Biochemist: The target is a cupin domain-containing protein from Hyphomicrobiales, possibly just one domain of it: MTGASQTVITRAEERPREAWDDPAKGSVAWHTLFSADITPTDSLSAGIAILPPGGTNPPHRHAEAELYFILEGNGVLTVDGLESPVGKGAAIFIPGQAWHSLRNEGDAELRLFYVFPTGRFSDVIYEFSD

The starting binder is an antibody Fv: VH: EVQLQESGAELMKPGASVKISCKATGYDITDYKMEWIKQRPGHSLEWIGEIYVDSGTTYYNEKVKGKVTFTADASSNTAYMQLSSLTSEDSAVYYCARFDHDVEYWGQGTTLTVSS VL: DIELTQSPATLSVTPGDSVSLSCRASQSVNAWLHWYQQKSHESPRLLIKYAKVLQSGIPSRFSGSGSGTDFTLSINSVETEDFGVYFCQQDLKHPFTFGGGTKLDIK

Predicted complex (target, then binder):
């Protein structure tokens, strides 16, 4: 039974907030819900990302596809140059290697659930545009 | 309307323990985190820590670890902070607060005086 | 711990003056920096959230700017009701921290 994944039930409120150290990587912050270095889970990593009013998750890409589900607020998603408004209840599939960004042009938080198809978030290698 | 009502002022002797209450009205405390903040006279605000009442998850400032314990009673909608082994450095006003993404609510403060 | 340094420590002004209060973080807090006003014997009152979002009920003479490590609270045309102590606060990382405060005295 050692090393077996387990059911984990958790909430963002129980996780510390995280952010990039480099301000050029935007104002996005997140709460990791599942990642194999933190939870007894595998195959998927996931969390809650938050953009404050006027905040950004600047253009970036990674090999892995990614899911977003918008929990609160409204934003503008850009994928390979194509802008789409997104709001509460939107489910978004972002293909692997696609350049994507998200901005919050509103006056309230934009909150979303994100999922990567890797057991550890640290396995996702981010490339930011110059 | 959301309100946080703290217990009254306390005068305590060194070495004693005290339990400060924070009664919430207008919402269910199991739905949000409760923050605790200390302010000594003439000093800035110092975050003590927080409790998420639903799961009992707590985070304490390392500076107060071993001094402070957070608890809550969902049936009375009340959060508690216990301070042990009181010294004069514990003399302060203690606030409970709910930090929300849009609105913040603060208790009125509980003045604790520790004197011999 | 993220240290927040406020300057000046005290600022004495005449009503009608415009002022700027500084808050500097020891490491980036991005936009997760908030401003409070505290009057004598009162609980703190939130003025500005996310560095620049004015809270409901706060007069428009208050404004905030900055991101990363350098932040400013501005008050255009100070009124007598504005005296008190102003604190910045970050909630990006535990432990949450407050600046040392700037006392605004009205002459």
């Amino acid at each position: 039974m050692t090393g077996a994944s387990q059911t984990v039930i958790t909430r963002a409120e129980e996780r510390p907030r995280e952010a990039w150290d480099d301000p050029a990587k935007g104002s996005v912050a997140w709460h990791t819900l599942f990642s194999a270095d933190i939870t007894p889970t595998d195959s998927l990593s996931a969390g809650i990302a938050i953009l404050p009013p006027g905040g950004t998750n600047p253009p970036h890409r990674h090999a892995e596809a990614e899911l977003y589900f918008i929990l609160e607020g409204n934003g503008v998603l850009t994928v390979d140059g194509l802008e789409s408004p997104v709001g509460k209840g939107a489910a978004i599939f972002i293909p692997g290697q696609a350049w994507h960004s998200l901005r919050n042009e509103g006056d309230a938080e934009l909150r979303l659930f994100y999922v990567f198809p890797t057991g550890r978030f640290s396995d996702v290698i981010y490339e930011f545009s110059d | 309307e959301v309100q946080l009502q703290e217990s009254g002022a306390e005068l305590m002797k060194p070495g004693a323990s005290v339990k400060i209450s924070c009664k919430a009205t207008g919402y269910d405390i199991t739905d949000y985190k409760m923050e605790w903040i200390k302010q000594r006279p003439g000093h800035s605000l110092e975050w003590i820590g927080e409790i998420y009442v639903d799961s009992g998850t707590t985070y304490y400032n390392e500076k107060v670890k071993g001094k402070v314990t957070f608890t809550a009673d969902a049936s009375s909608n009340t959060a508690y902070m216990q301070l042990s082994s009181l010294t004069s450095e514990d003399s302060a006003v203690y606030y409970c607060a709910r930090f929300d993404h849009d609105v913040e609510y603060w208790g009125q403060g509980t003045t604790l005086t520790v004197s011999s | 711990d993220i240290e927040l340094t406020q300057s000046p420590a005290t600022l004495s002004v005449t009503p009608g003056d415009s002022v700027s209060l500084s808050c500097r973080a020891s490491q980036s807090v991005n936009a997760w920096l908030h401003w409070y006003q505290q009057k004598s014997h009162e609980s703190p009152r939130l003025l500005i959230k996310y560095a620049k979002v004015l809270q409901s009920g706060i007069p428009s003479r208050f404004s905030g700017s900055g991101s990363g490590t350098d932040f400013t609270l501005s008050i255009n045309s100070v009124e007598t009701e504005d005296f008190g102590v102003y604190f910045c606060q970050q909630d990006l990382k535990h432990p949450f921290t407050f600046g040392g405060g700037t006392k605004l005295d009205i002459k």

Where does it sit?

Structural biologist: The heavy chain meets a charged stretch around target R11, E13 and E14, while the light chain covers target R17 and a nonpolar patch around A29, I50 and P52. All structures and binding effects here are computed, not measured. Numbering is sequential along each chain. Binder residues are labelled heavy or light; the rest are the target's.

Biochemist: I'm tempted to drop light N30F with light W32L. Would I miss a better binder?

Structural biologist: In CDR-L1, light N30 touches S27, while light W32 lies against R17, A29, I50 and P52 and hydrogen-bonds to the S27 backbone. Drop it; predicted binding falls sharply. No reliable pose emerges. Leucine may be too small to replace the indole, though either swap could be responsible.

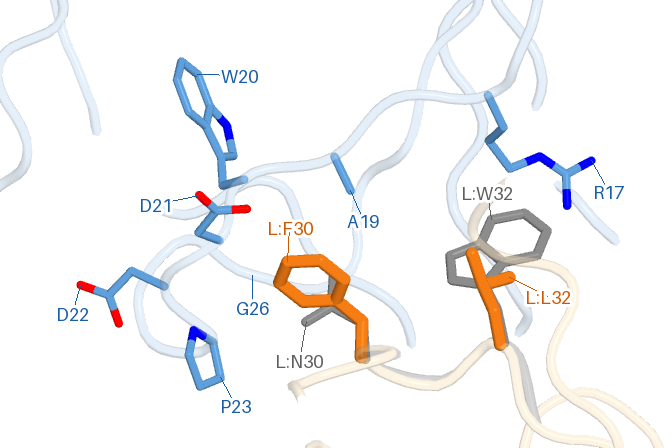
Light W32L and light N30F overlaid on the reference pose, with old side chains gray, new ones orange and target residues, including R17, D21 and P23, blue. These views use one predicted model apiece and draw its polar contacts as dashes; the description keeps to bonds found in a majority of the models.

Biochemist: Is heavy T57K with light W32Y worth synthesizing for tighter binding?

Structural biologist: Heavy T57, in CDR-H2, only grazes E14, whereas light W32 covers the nonpolar patch. No, predicted binding is far worse. Without a trustworthy pose, I can't separate the lysine's effect from the tyrosine's.

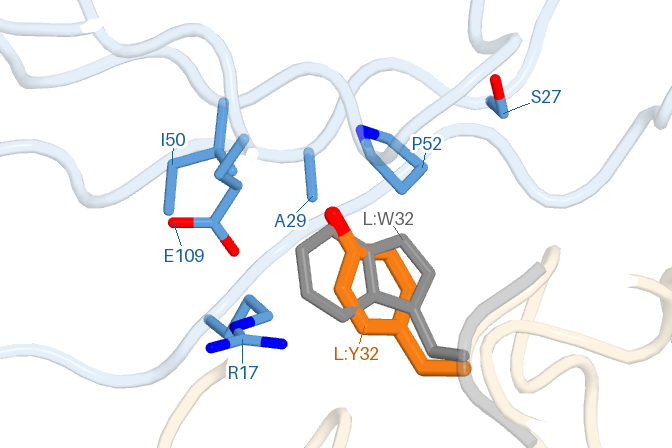
Light W32Y beside target R17, A29, I50 and P52.

Biochemist: Is heavy D54E with heavy H101S tolerated without loss of affinity?

Structural biologist: Heavy D54, in CDR-H2, scarcely reaches R11, and heavy H101, in CDR-H3, rests against E109. Yes, and predicted affinity even improves, so this mutant becomes the reference. Heavy E54 forms a salt bridge with R11, heavy S101 still touches E109, and heavy S55 settles against E14. Glutamate's extra reach may help, but neither swap is tested alone.

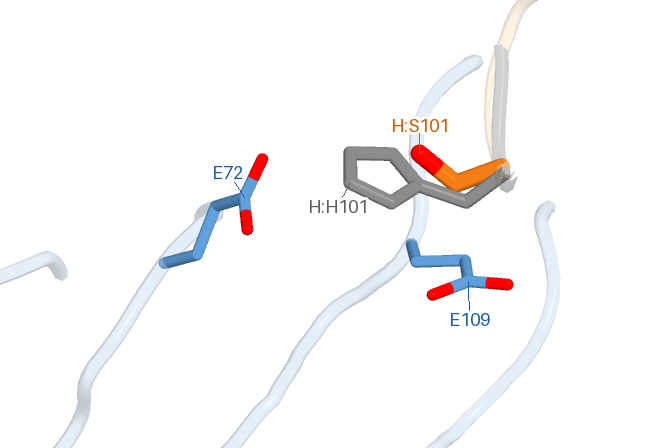
Heavy H101S with target E72 and E109.

Biochemist: Would I miss anything by skipping light D91S with light L92D?

Structural biologist: In CDR-L3, light D91 holds R17 through a salt bridge and a backbone hydrogen bond, and light L92 leans on R17 and A19. No, expected binding declines steeply. The mutant has no dependable pose, plausibly because R17 loses both a countercharge and a nonpolar neighbour.

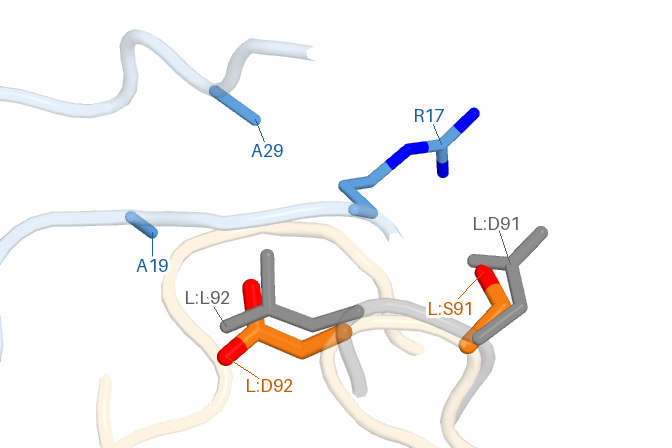
Light D91S and light L92D overlaid on the reference pose, with target R17, A19 and A29.

Biochemist: Is heavy S55V with light V53P worth making?

Structural biologist: Heavy S55, in CDR-H2, touches and hydrogen-bonds to E14; light V53, in CDR-L2, sits against P53. No, it is predicted to bind much worse. Both new residues merely brush those partners. Valine lacks a hydroxyl for the carboxylate, and proline may distort its loop.

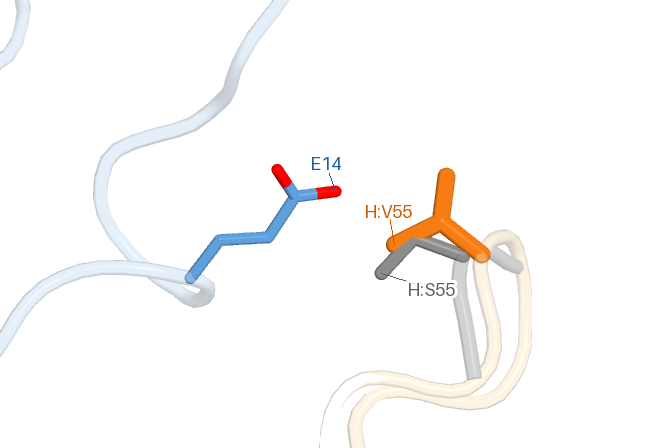
Heavy S55V next to target E14.

Biochemist: Does affinity survive heavy E54D with light D91Y?

Structural biologist: Both existing acids pair with arginines, heavy E54 with R11 and light D91 with R17. No, computed affinity drops greatly, and no convincing pose remains. The starting design docks with heavy D54, so I mainly suspect the bulky, uncharged tyrosine beside R17.

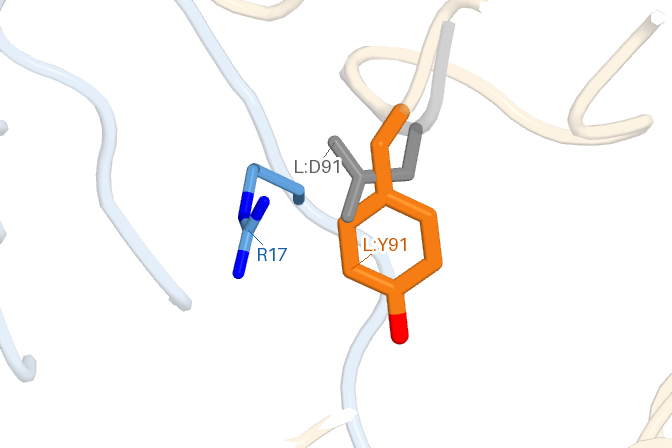
Light D91Y overlaid on the reference pose, with target R17.

Biochemist: Suppose I leave out heavy Y52I with light L92Q. Do I lose a better binder?

Structural biologist: Heavy Y52, in CDR-H2, lies across R11, E13 and E14 and hydrogen-bonds to R11; light L92 contacts R17 and A19. No, modelled binding is far weaker. The pose is too uncertain to read, but isoleucine lacks the ring and hydroxyl, and glutamine makes a nonpolar contact polar. Either could hurt.

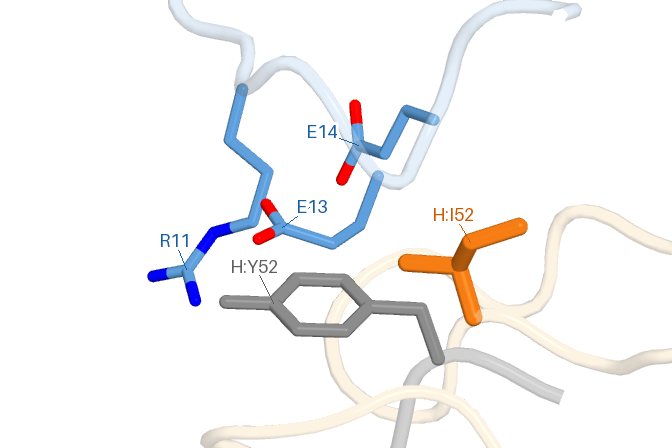
Heavy Y52I among target R11, E13 and E14.

Biochemist: For tighter binding, should I synthesize heavy Y59R with light W32F?

Structural biologist: Heavy Y59, in CDR-H2, hydrogen-bonds to the E14 backbone, as light W32 does to that of S27. No, predicted binding is worse. The arginine only skims E14, R15 and P16, while heavy Y52 loses packing against E13 and heavy S55 against E14. The phenylalanine keeps R17, A29 and P52 but loses I50 and the hydrogen bond. Loosening on either chain could explain it.

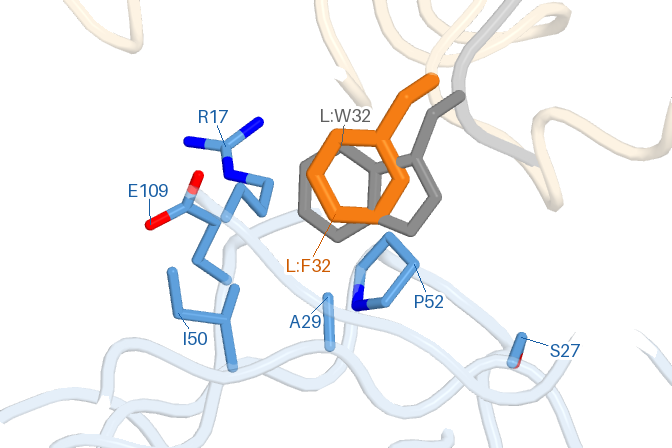
Light W32F with target R17, S27, A29, I50 and P52.

Biochemist: Are heavy E54D and light L92I tolerated together?

Structural biologist: Heavy E54 pairs with R11, and light L92 rests on R17 and A19. No, the predicted loss of affinity is large. Both new residues keep those contacts, although heavy S55 loses its E14 packing and light W32 its bond to S27. The contacts don't readily explain so large a drop.

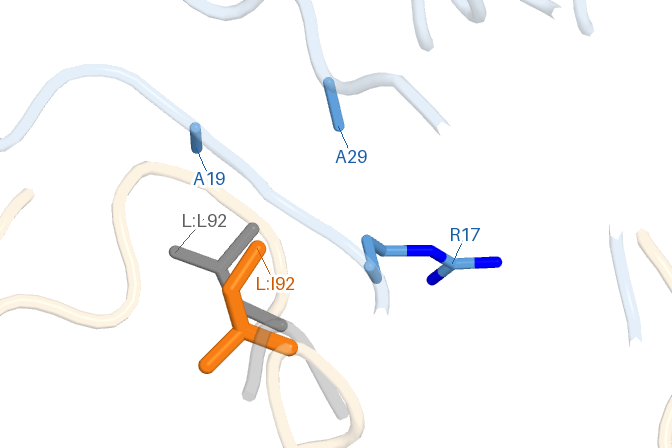
Light L92I beside target R17, A19 and A29.

Biochemist: Would cutting heavy Y59V with light Y50M from the panel cost me a better binder?

Structural biologist: Heavy Y59 bonds to the E14 backbone. Light Y50, in CDR-L2, lies against P52, P53 and E109, hydrogen-bonding to the last. No, cut it; computed binding is far poorer. Valine just grazes E13, methionine keeps only P52, and the pose shifts. Heavy Y52 leaves R11, and like charges approach: heavy K33 near R17, heavy D102 near D107. The tyrosines may help set the docking orientation.

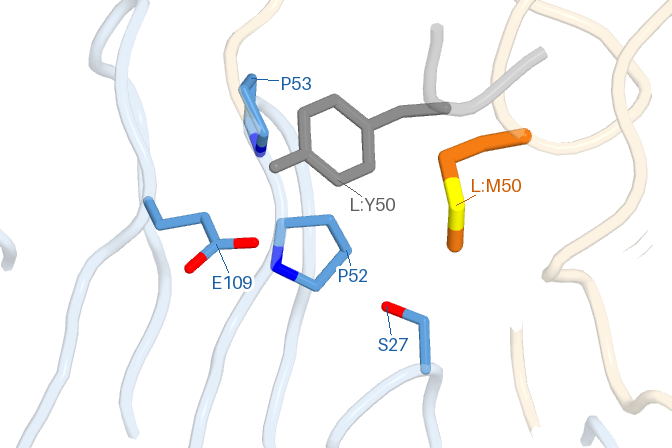
Light Y50M with target S27, P52, P53 and E109.

Biochemist: Does heavy S55F with heavy Y59F merit synthesis?

Structural biologist: Both existing residues hydrogen-bond to E14. No, expect much weaker binding. Heavy F55 touches R11 and E14, and heavy F59 touches R15, but neither bond survives. Heavy Y52 also loses E14, light D91 its salt bridge, and light L92 its R17 contact. Missing hydroxyls or added bulk may unsettle the wider interface.

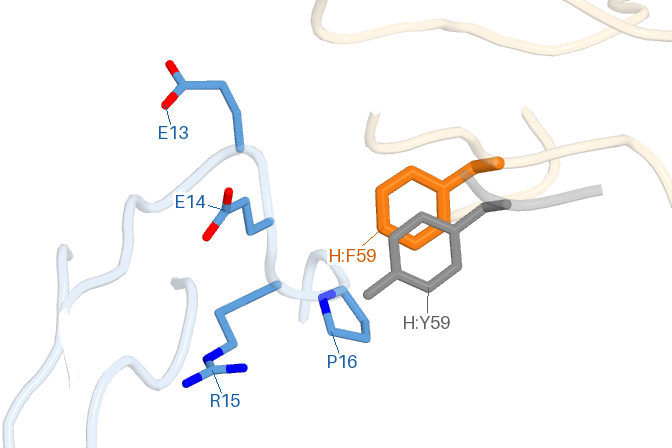
Heavy Y59F near target E13, E14, R15 and P16.

Biochemist: Can the binder take light W32F with light K52H without losing affinity?

Structural biologist: Light W32 spans the nonpolar patch and R17; light K52, in CDR-L2, has no consistent partner. Yes, predicted affinity is about unchanged, and the reference stays. Phenylalanine retains R17, A29 and P52, while histidine brushes P53. A smaller ring seems adequate, which points toward heavy Y59R as the earlier problem.

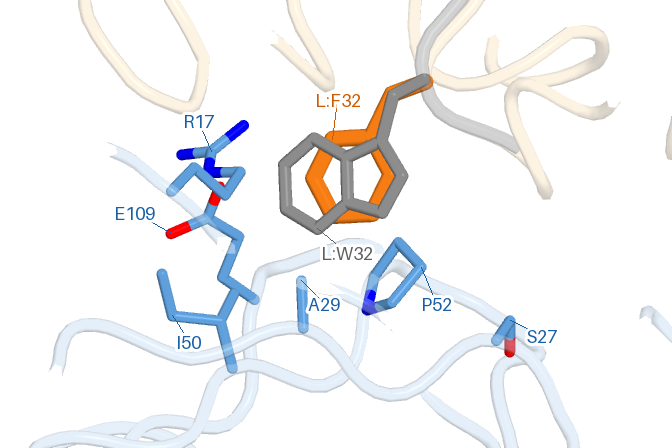
Light W32F facing target R17, A29, I50 and P52.

Biochemist: I'm tempted to drop light A31G with light K93F. Would I miss a better binder?

Structural biologist: Light A31, in CDR-L1, touches P52, and light K93, in CDR-L3, forms a salt bridge with D21. Yes, keep it; predicted binding improves, making this the reference. Glycine hardly touches P52, but light F93 lies against E18 and A19. Heavy Y59 also gains P16, and light S28 gains P23. The new packing may outweigh the lost salt bridge, or glycine may let the loop settle differently.

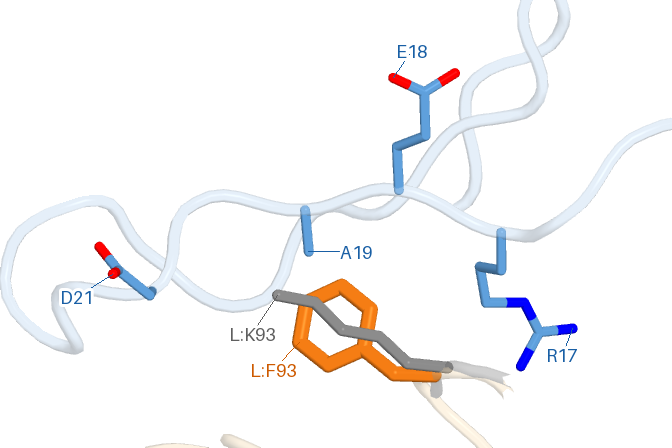
Light K93F with target R17, E18, A19 and D21.

Biochemist: Is heavy F99L with light W32F worth making for tighter binding?

Structural biologist: Heavy F99, in CDR-H3, makes no lasting target contact, and light W32 still covers its patch and bonds to S27. Probably not; modelled binding looks unchanged, so the reference stands. Leucine also finds no steady partner, while phenylalanine keeps the packing without the bond. Light F93 gains R17, but heavy Y59 loses P16, light S28 loses P23, and light N30 loses a bond to the G26 backbone. Ring packing again seems to matter more than the indole's hydrogen bond.

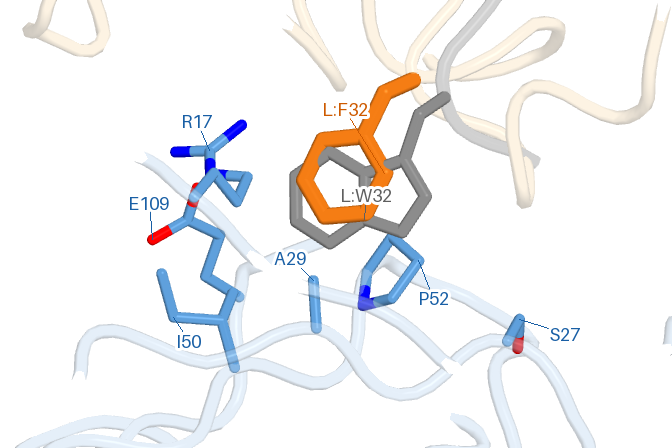
Light W32F alongside target R17, S27, A29, I50 and P52.

Biochemist: Which design comes out best overall?

Structural biologist: The one carrying heavy D54E, heavy H101S, light A31G and light K93F: VH: EVQLQESGAELMKPGASVKISCKATGYDITDYKMEWIKQRPGHSLEWIGEIYVESGTTYYNEKVKGKVTFTADASSNTAYMQLSSLTSEDSAVYYCARFDSDVEYWGQGTTLTVSS VL: DIELTQSPATLSVTPGDSVSLSCRASQSVNGWLHWYQQKSHESPRLLIKYAKVLQSGIPSRFSGSGSGTDFTLSINSVETEDFGVYFCQQDLFHPFTFGGGTKLDIK

It is predicted to bind far better than the start, with moderate confidence in the interface. In this model, heavy E54 sits near the like-charged E14 instead of pairing with R11, so that salt bridge is uncertain.

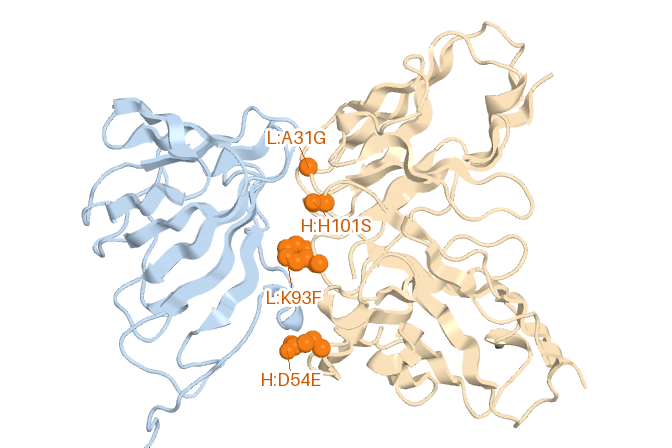
The whole final complex, with the target pale blue, the binder pale orange and side chains that differ from the start as orange spheres.

Biochemist: So what does this target want from a binder?

Structural biologist: The predictions favor tryptophan or phenylalanine at light 32 over the nonpolar patch, light Y50 against P52, P53 and E109, and acidic light D91 with nonpolar light L92 around R17. Near R11 and E14, they favor the hydroxyl-bearing heavy Y52, heavy S55 and heavy Y59. The gains come with heavy E54 plus a small heavy S101, and light G31 plus an aromatic light F93.

They argue against removing those hydroxyls, neutralizing light D91, or replacing light L92, even with isoleucine. Leucine and tyrosine at light 32, and proline at light 53, appear only in mutants predicted to bind far worse. Because every swap comes paired, each single-position preference remains an inference.